Student: The target is a DUF2249 domain-containing protein from Propionibacteriales: MATQLNLAKAPARHGGCGCGCGDASDATPELLASSLPKVVRHGAIIGGLTSMKPGQKVVLVVDHDPLPLLTQLNRVAPDALDLAYLERGPELFRLEFTRR
The starting nanobody, numbered sequentially along its chain, is: DVQLVESGGGLVQAGGSLRVSCAASGRISSRSVMGWFRQAPGKEREFVAAINRRDGSTYYADSVKGRFTISRDSAKNTVYLQMNSLKPEDTAVYYCAANNFSVLDYFGYEGLINYWGQGTQVTVSS

This is the structural model for those sequences.
Amino acid sequence: MATQLNLAKAPARHGGCGCGCGDASDATPELLASSLPKVVRHGAIIGGLTSMKPGQKVVLVVDHDPLPLLTQLNRVAPDALDLAYLERGPELFRLEFTRR
Amino acid sequence: DVQLVESGGGLVQAGGSLRVSCAASGRISSRSVMGWFRQAPGKEREFVAAINRRDGSTYYADSVKGRFTISRDSAKNTVYLQMNSLKPEDTAVYYCAANNFSVLDYFGYEGLINYWGQGTQVTVSS
């Protein structure tokens, strides 16, 4: 009776494929805004971003430039995060937040 | 604590030039964008110009492109706004501002500004 347990250690990763241009085996996790129910979306995003530990990153993926969310985030946590755009439309926006 | 102090405002004739400056004191992030807003009497405060302090890139409101130039002193936490070809409609209180985001064109959204100066009056007479 043979037992086999030998799977690749780094499974396709939860993020999936478009991960990296190159060797991104530790690609920053992505949060798809559309996967969150609209009624809690802003609060869930803000809560998640502001609860990261210093140095942690996440990429928020949205289908529009989320200026209302950014304004709210700046009001509630004005020095908590750095922002860099990885992709700025026209169809898809990827915002990398880094917890300070 | 970050403080922004403007200077250089005054009265100038239409068609003239004026330079205002803003010095930042306290612990301001190297990622901060600094720039200028203005508010004319009875109007909403509006974006004028911004500069990324790290790489020197600039962003201007359409109403001032080609007439105004924002610049930085690479040795200091100071930015300048050179205003040429001034018009009476440029009359306003000019406010220095800074935000913690490193995204230059978002400087125009007042809700994203973290620090404000007290303002300096610029008056352009015809």

Tutor: Each effect comes from assessing a modelled interface, so structures and outcomes alike are computed, not measured.

Student: Does p.Tyr106Glu with p.Leu112Thr help or hurt?

Tutor: It hurts, the prediction says. In the binder's CDR3 loop, Tyr106 hydrogen-bonds to target Asp65 and Tyr85 and rests against Leu67 and Leu70, while binder Leu112 also meets Leu70. The variant has no reliable pose, but polar side chains plausibly suit those leucines poorly, and glutamate could repel Asp65.

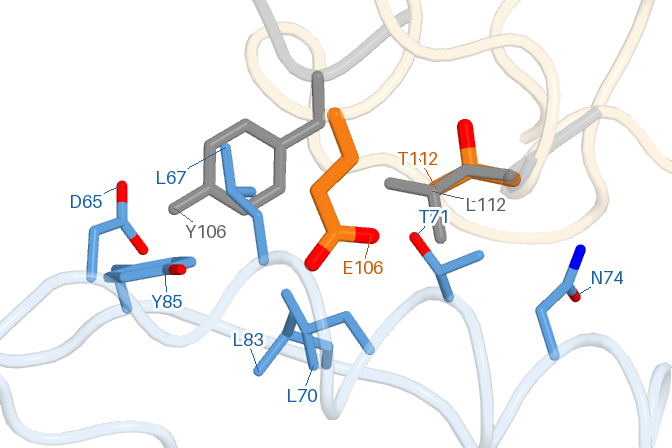
p.Tyr106Glu and p.Leu112Thr overlaid on the earlier pose near target Asp65, Leu70 and Tyr85, with old side chains gray, new ones orange and target residues blue. In every panel, a dashed line is a polar contact in that particular model; only those that persist from model to model count as bonds in the text.

Student: Suppose p.Asn100Tyr, p.Tyr109Lys and p.Ile113Leu were present. Would this become a poorer binder?

Tutor: Yes, a poorer one in the model. Binder Asn100 hydrogen-bonds to target Asp79 and the Pro78 backbone, Tyr109 covers target Leu67, and Ile113 grazes target Asn74. The new contacts are uncertain, though lysine seems a poor substitute for a ring lying against leucine.

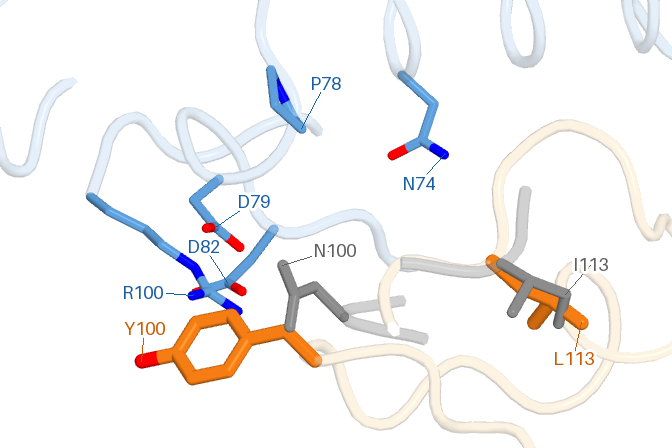
p.Asn100Tyr and p.Ile113Leu overlaid on the earlier pose, with target Asn74, Pro78 and Asp79.

Student: Identify the impact of p.Asn100Ser with p.Tyr109Thr on binding strength.

Tutor: Predicted binding strength decreases. Both side chains shrink, so they may fall short of the target's Pro78–Asp79 loop and Leu67. Without a dependable pose, that remains an inference.

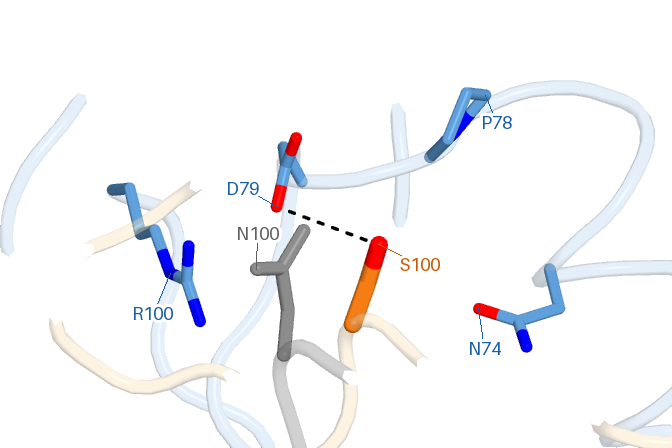
p.Asn100Ser beside target Pro78, Asp79 and Arg100.

Student: Do p.Leu112Ala, p.Ile113Thr and p.Tyr115Asn together help or hurt?

Tutor: They are predicted to hurt. Binder Ile113 and Tyr115 only brush target Asn74 and Asp79, so my suspicion falls on alanine losing Leu112's hydrophobic contact with target Leu70. The variant cannot be placed reliably enough to check.

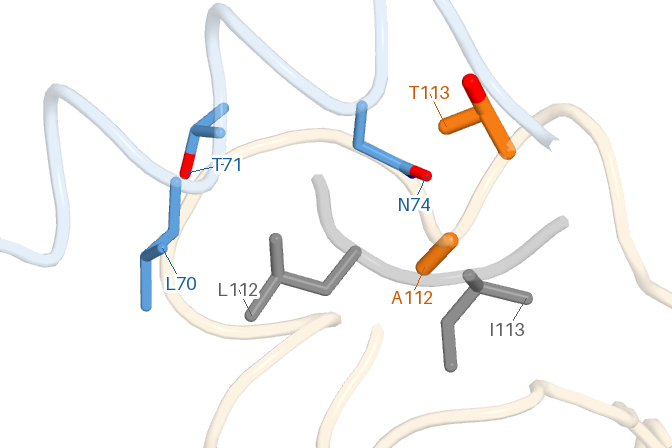
p.Leu112Ala and p.Ile113Thr overlaid on the earlier pose, with target Leu70, Thr71 and Asn74.

Student: Suppose the binder carried p.Val103Thr and p.Gly111Glu. Would it be poorer?

Tutor: No, it is modelled as about as good as before. Binder Val103 sits against Leu83 and Tyr85 on a target strand, and Gly111 bonds to target Asn74 through its backbone. Threonine keeps valine's shape and glutamate keeps that backbone, which might explain the tolerance, although the pose is uncertain. The starting design remains the incumbent.

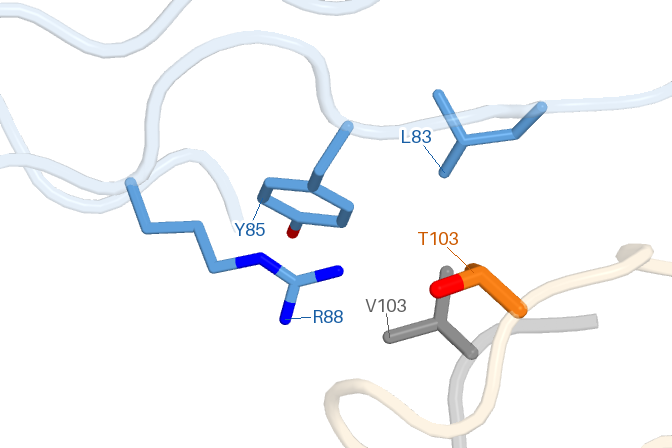
p.Val103Thr beside target Leu83, Tyr85 and Arg88.

Student: What is the impact of p.Asn100Leu with p.Tyr106Leu?

Tutor: Computed binding strength increases, making this the incumbent. Binder Leu100 trades asparagine's hydrogen bonds for packing against target Pro78 and Asp79, plus a backbone bond to target Arg100. Leu106 gives up tyrosine's hydrogen bonds and only skims the target's hydrophobic patch. Target Asn74 gains contact with binder Phe101 and takes its backbone bond from Leu112 instead of Gly111. The loop may settle better overall, but neither swap can claim the credit alone.

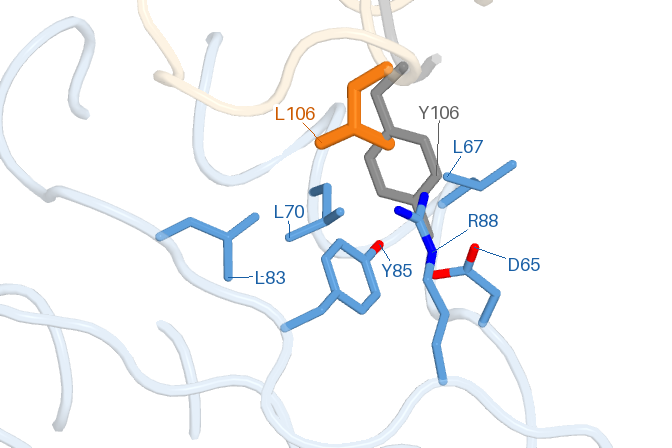
p.Tyr106Leu among target Asp65, Leu67, Leu70 and Tyr85.

Student: Does adding p.Tyr109Lys and p.Leu112Phe help or hurt?

Tutor: It hurts in the prediction. Binder Tyr109 still covers target Leu67, and Leu112 now fits against Leu70 and Thr71 on the target's helix. No trustworthy pose emerges, but lysine brings charge to a greasy contact, and phenylalanine may be too bulky.

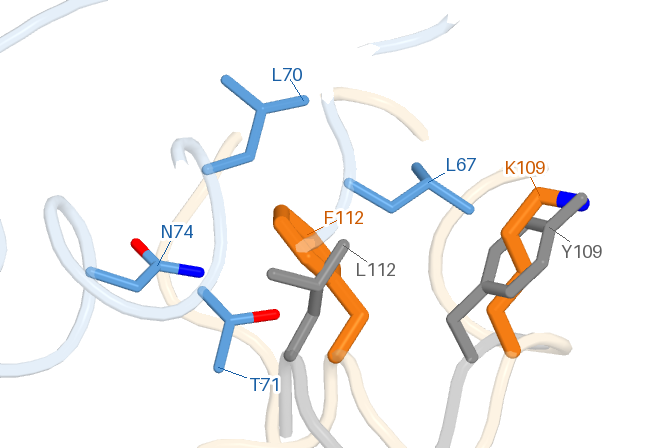
p.Leu112Phe and p.Tyr109Lys near target Leu67, Leu70 and Thr71.

Student: Suppose p.Leu100Pro, p.Ser102Gly and p.Val103Pro were present. Would binding be poorer?

Tutor: Yes, it is expected to be. Binder Leu100 makes a backbone bond to target Arg100, Ser102 grazes target Asp82, and Val103 meets target Leu83 and Tyr85. Prolines restrict the backbone and lack its amide hydrogen, while glycine loosens it, so the loop could lose its shape. The pose is too doubtful to tell.

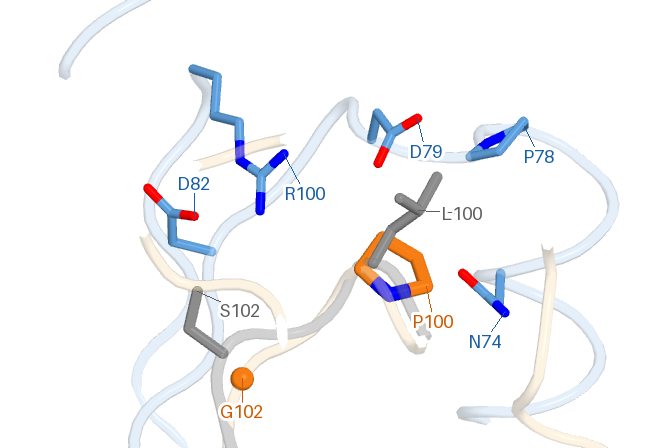
p.Leu100Pro and p.Ser102Gly near target Pro78, Asp79, Asp82 and Arg100.

Student: Identify the impact of p.Leu100Arg with p.Leu106Val.

Tutor: Modelled binding strength decreases, with no clear pose. Arginine could pair with target Asp79, but would also approach the like charge of target Arg100. Valine shortens a binder side chain that already scarcely reaches target Leu70 and Tyr85. Either might be responsible.

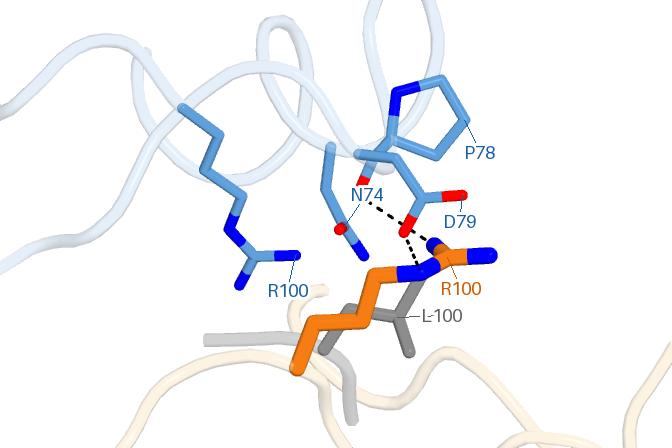
p.Leu100Arg beside target Pro78, Asp79 and Arg100.

Student: Does p.Phe101Ser with p.Leu112Thr help or hurt?

Tutor: The model says it hurts. Binder Phe101 lies against target Asn74 and Leu83, and Leu112 against target Leu70 and Thr71. Smaller polar replacements probably bury less of this surface, though their positions are unresolved.

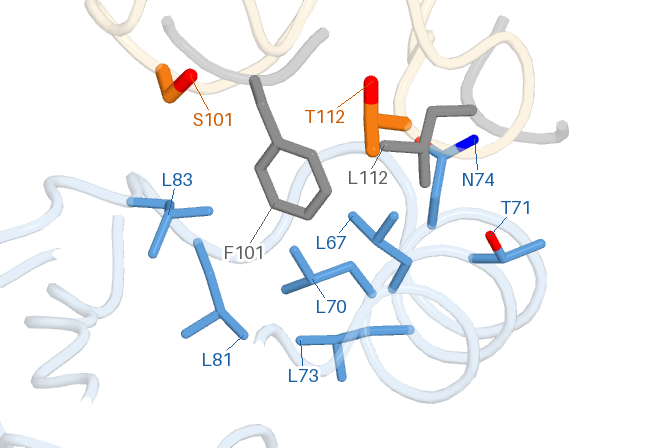
p.Leu112Thr and p.Phe101Ser near target Leu70, Asn74 and Leu83.

Student: Suppose we had p.Gly111Leu and p.Leu112Ile. Would the binder be poorer?

Tutor: Yes, far poorer by prediction. Binder Gly111 just grazes target Thr71, where leucine might crowd the helix. Isoleucine branches closer to the backbone than Leu112, which could upset the fit to target Leu70 and the backbone bond to Asn74. No credible pose supports either guess.

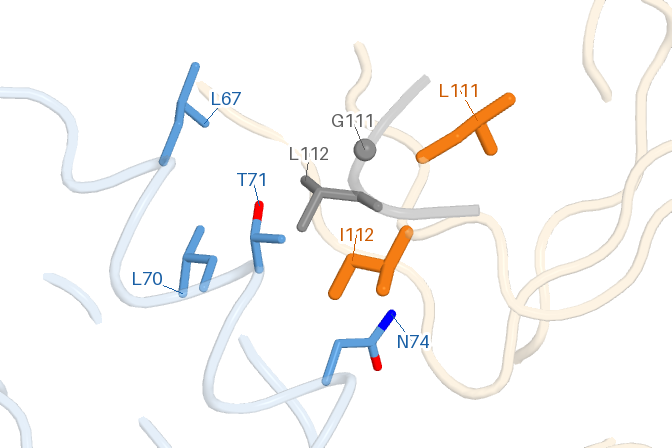
p.Leu112Ile and p.Gly111Leu overlaid on the earlier pose, with target Leu70, Thr71 and Asn74.

Student: What impact do p.Phe101Val and p.Leu112Phe have?

Tutor: Predicted binding strength decreases. Both stay hydrophobic, but valine may not span target Asn74 and Leu83 as the binder's ring does, and phenylalanine may overfill the space by target Leu70. The pose is again uncertain, but greasiness alone seems insufficient.

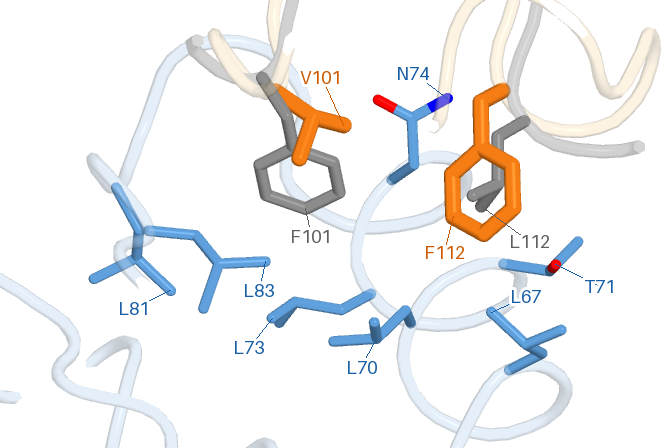
p.Leu112Phe and p.Phe101Val near target Leu70, Asn74 and Leu83.

Student: Does p.Leu100Ile with p.Tyr109Ser help or hurt?

Tutor: It hurts badly in the model, and leaves no reliable pose. Serine can hardly replace the binder's ring over target Leu67, and isoleucine's branching may sit awkwardly by target Pro78 and Asp79. Every variant replacing Tyr109 so far has lost, though always alongside other swaps.

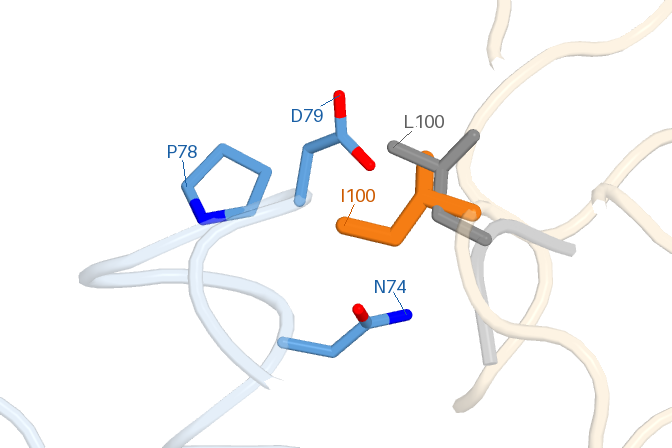
p.Leu100Ile overlaid on the earlier pose, with target Asn74, Pro78 and Asp79.

Student: Suppose p.Leu100Ala and p.Gly108Lys were present. Would this be a poorer binder?

Tutor: No, a better one is predicted, and it becomes the incumbent. Binder Ala100 loses target Pro78 but keeps the Asp79 contact and the backbone bond to target Arg100, so a large side chain seems unnecessary. Position 108 has no steady target contact before or after, and binder Arg31 comes near the like charge of target Arg100. These contacts don't explain the gain.

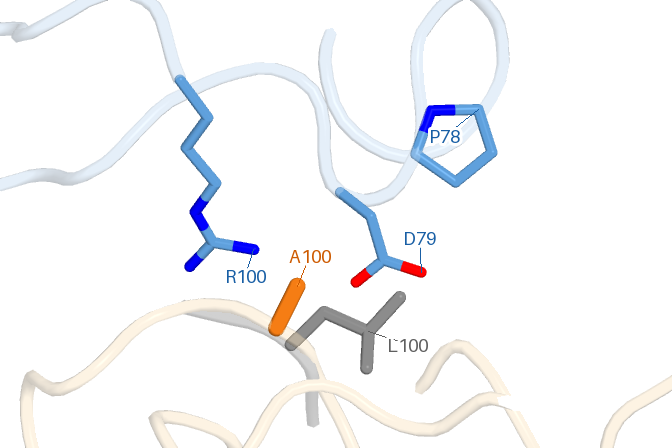
p.Leu100Ala beside target Pro78, Asp79 and Arg100.

Student: Identify the impact of p.Asn52Ser, p.Ala100Leu and p.Phe101Trp.

Tutor: Computed binding strength increases, and all three enter the incumbent. Binder Trp101 keeps phenylalanine's contacts with target Leu70, Asn74 and Leu83, reaches Leu73 too, and hydrogen-bonds to Asn74. A larger ring with a hydrogen-bond donor plausibly suits this hydrophobic site with a polar edge, though the round doesn't isolate it. Leu100 makes the same contacts as alanine, and position 52, in CDR2, has no steady ones either way. Binder Gly111 regains its bond to target Asn74, while Leu106 slips off target Tyr85.

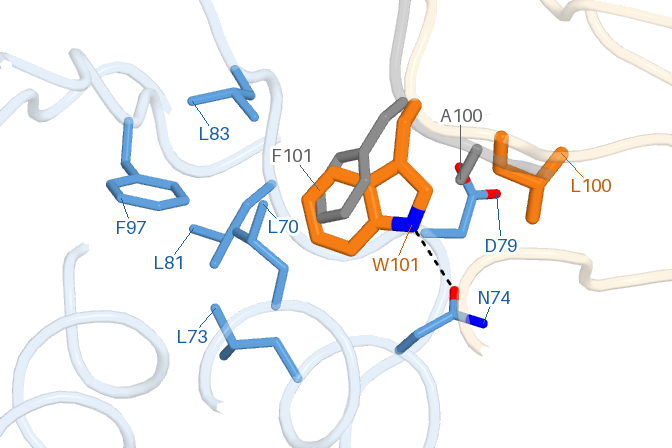
p.Phe101Trp and p.Ala100Leu with target Leu73, Asn74, Asp79 and Leu83.

Student: Does p.Asp105Ala with p.Gly111Pro help or hurt?

Tutor: It is predicted to hurt. Binder Asp105 forms a salt bridge with target Arg88, which alanine only brushes. Pro111 keeps the backbone bond to target Asn74 and adds contact with Thr71, and binder Leu106 settles against target Leu70 and Tyr85. Since the design loses despite that extra packing, the missing salt bridge is the likelier cause.

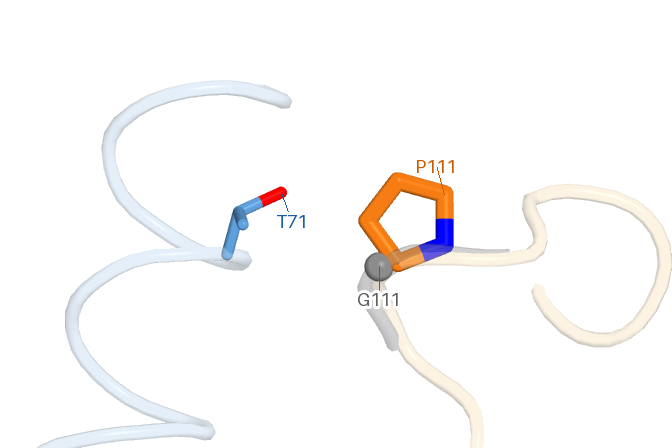
p.Gly111Pro beside target Thr71.

Student: Suppose p.Asn99Ser and p.Gly111Asn were present. Would the binder be poorer?

Tutor: No, it is modelled as better, and both swaps stay. Binder Asn111 keeps the backbone bond to target Asn74 and leans on Thr71, which binder Leu112 releases. Proline made the same contacts, but here Asp105 is retained. A modest polar side chain may suit threonine, though position 99, with no steady target contact before or after, could contribute indirectly.

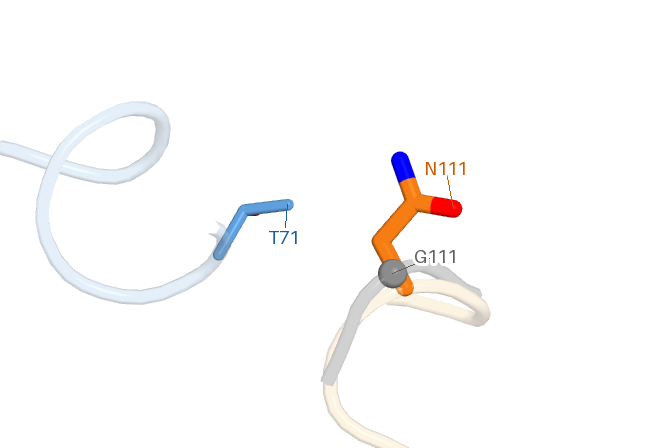
p.Gly111Asn beside target Thr71.

Student: Which design is best overall?

Tutor: This incumbent, predicted to be far better than the start, with a confidently modelled interface. It carries p.Asn52Ser, p.Asn99Ser, p.Asn100Leu, p.Phe101Trp, p.Tyr106Leu, p.Gly108Lys and p.Gly111Asn: DVQLVESGGGLVQAGGSLRVSCAASGRISSRSVMGWFRQAPGKEREFVAAISRRDGSTYYADSVKGRFTISRDSAKNTVYLQMNSLKPEDTAVYYCAASLWSVLDLFKYENLINYWGQGTQVTVSS

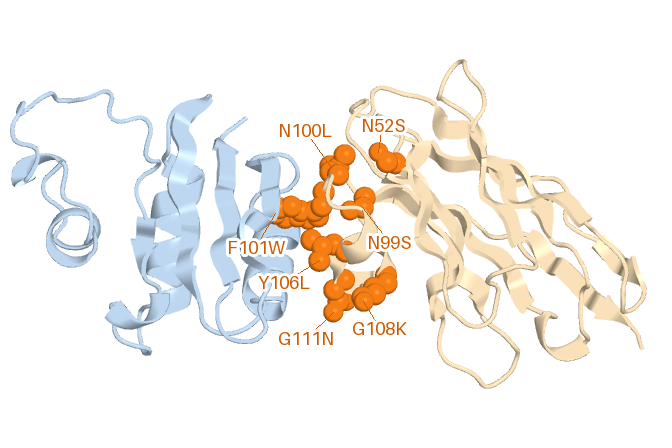
The whole final complex, with the target pale blue, the binder pale orange and side chains that differ from the start as orange spheres.

Student: What does this target want from a binder?

Tutor: The predictions favor a CDR3 that covers the hydrophobic face of its helix and neighbouring strand. That means tryptophan at binder 101 against target Leu73 and Leu83, Val103 and Leu106 on target Tyr85, Tyr109 on target Leu67, and leucine at 112 on target Leu70. Target Asn74 is the polar hub, bonding to binder Trp101, Asn114 and the backbones of 111 and 113. Binder Arg31, in CDR1, and Asp105 supply opposite charges for target Asp82 and Arg88. Leucine or alanine suits binder 100, and asparagine suits 111.

The predictions argue against replacing Tyr109 or Leu112, shrinking 101, removing Asp105's charge, or putting prolines at 100 and 103. Because swaps always came in groups, each single-position preference remains an inference.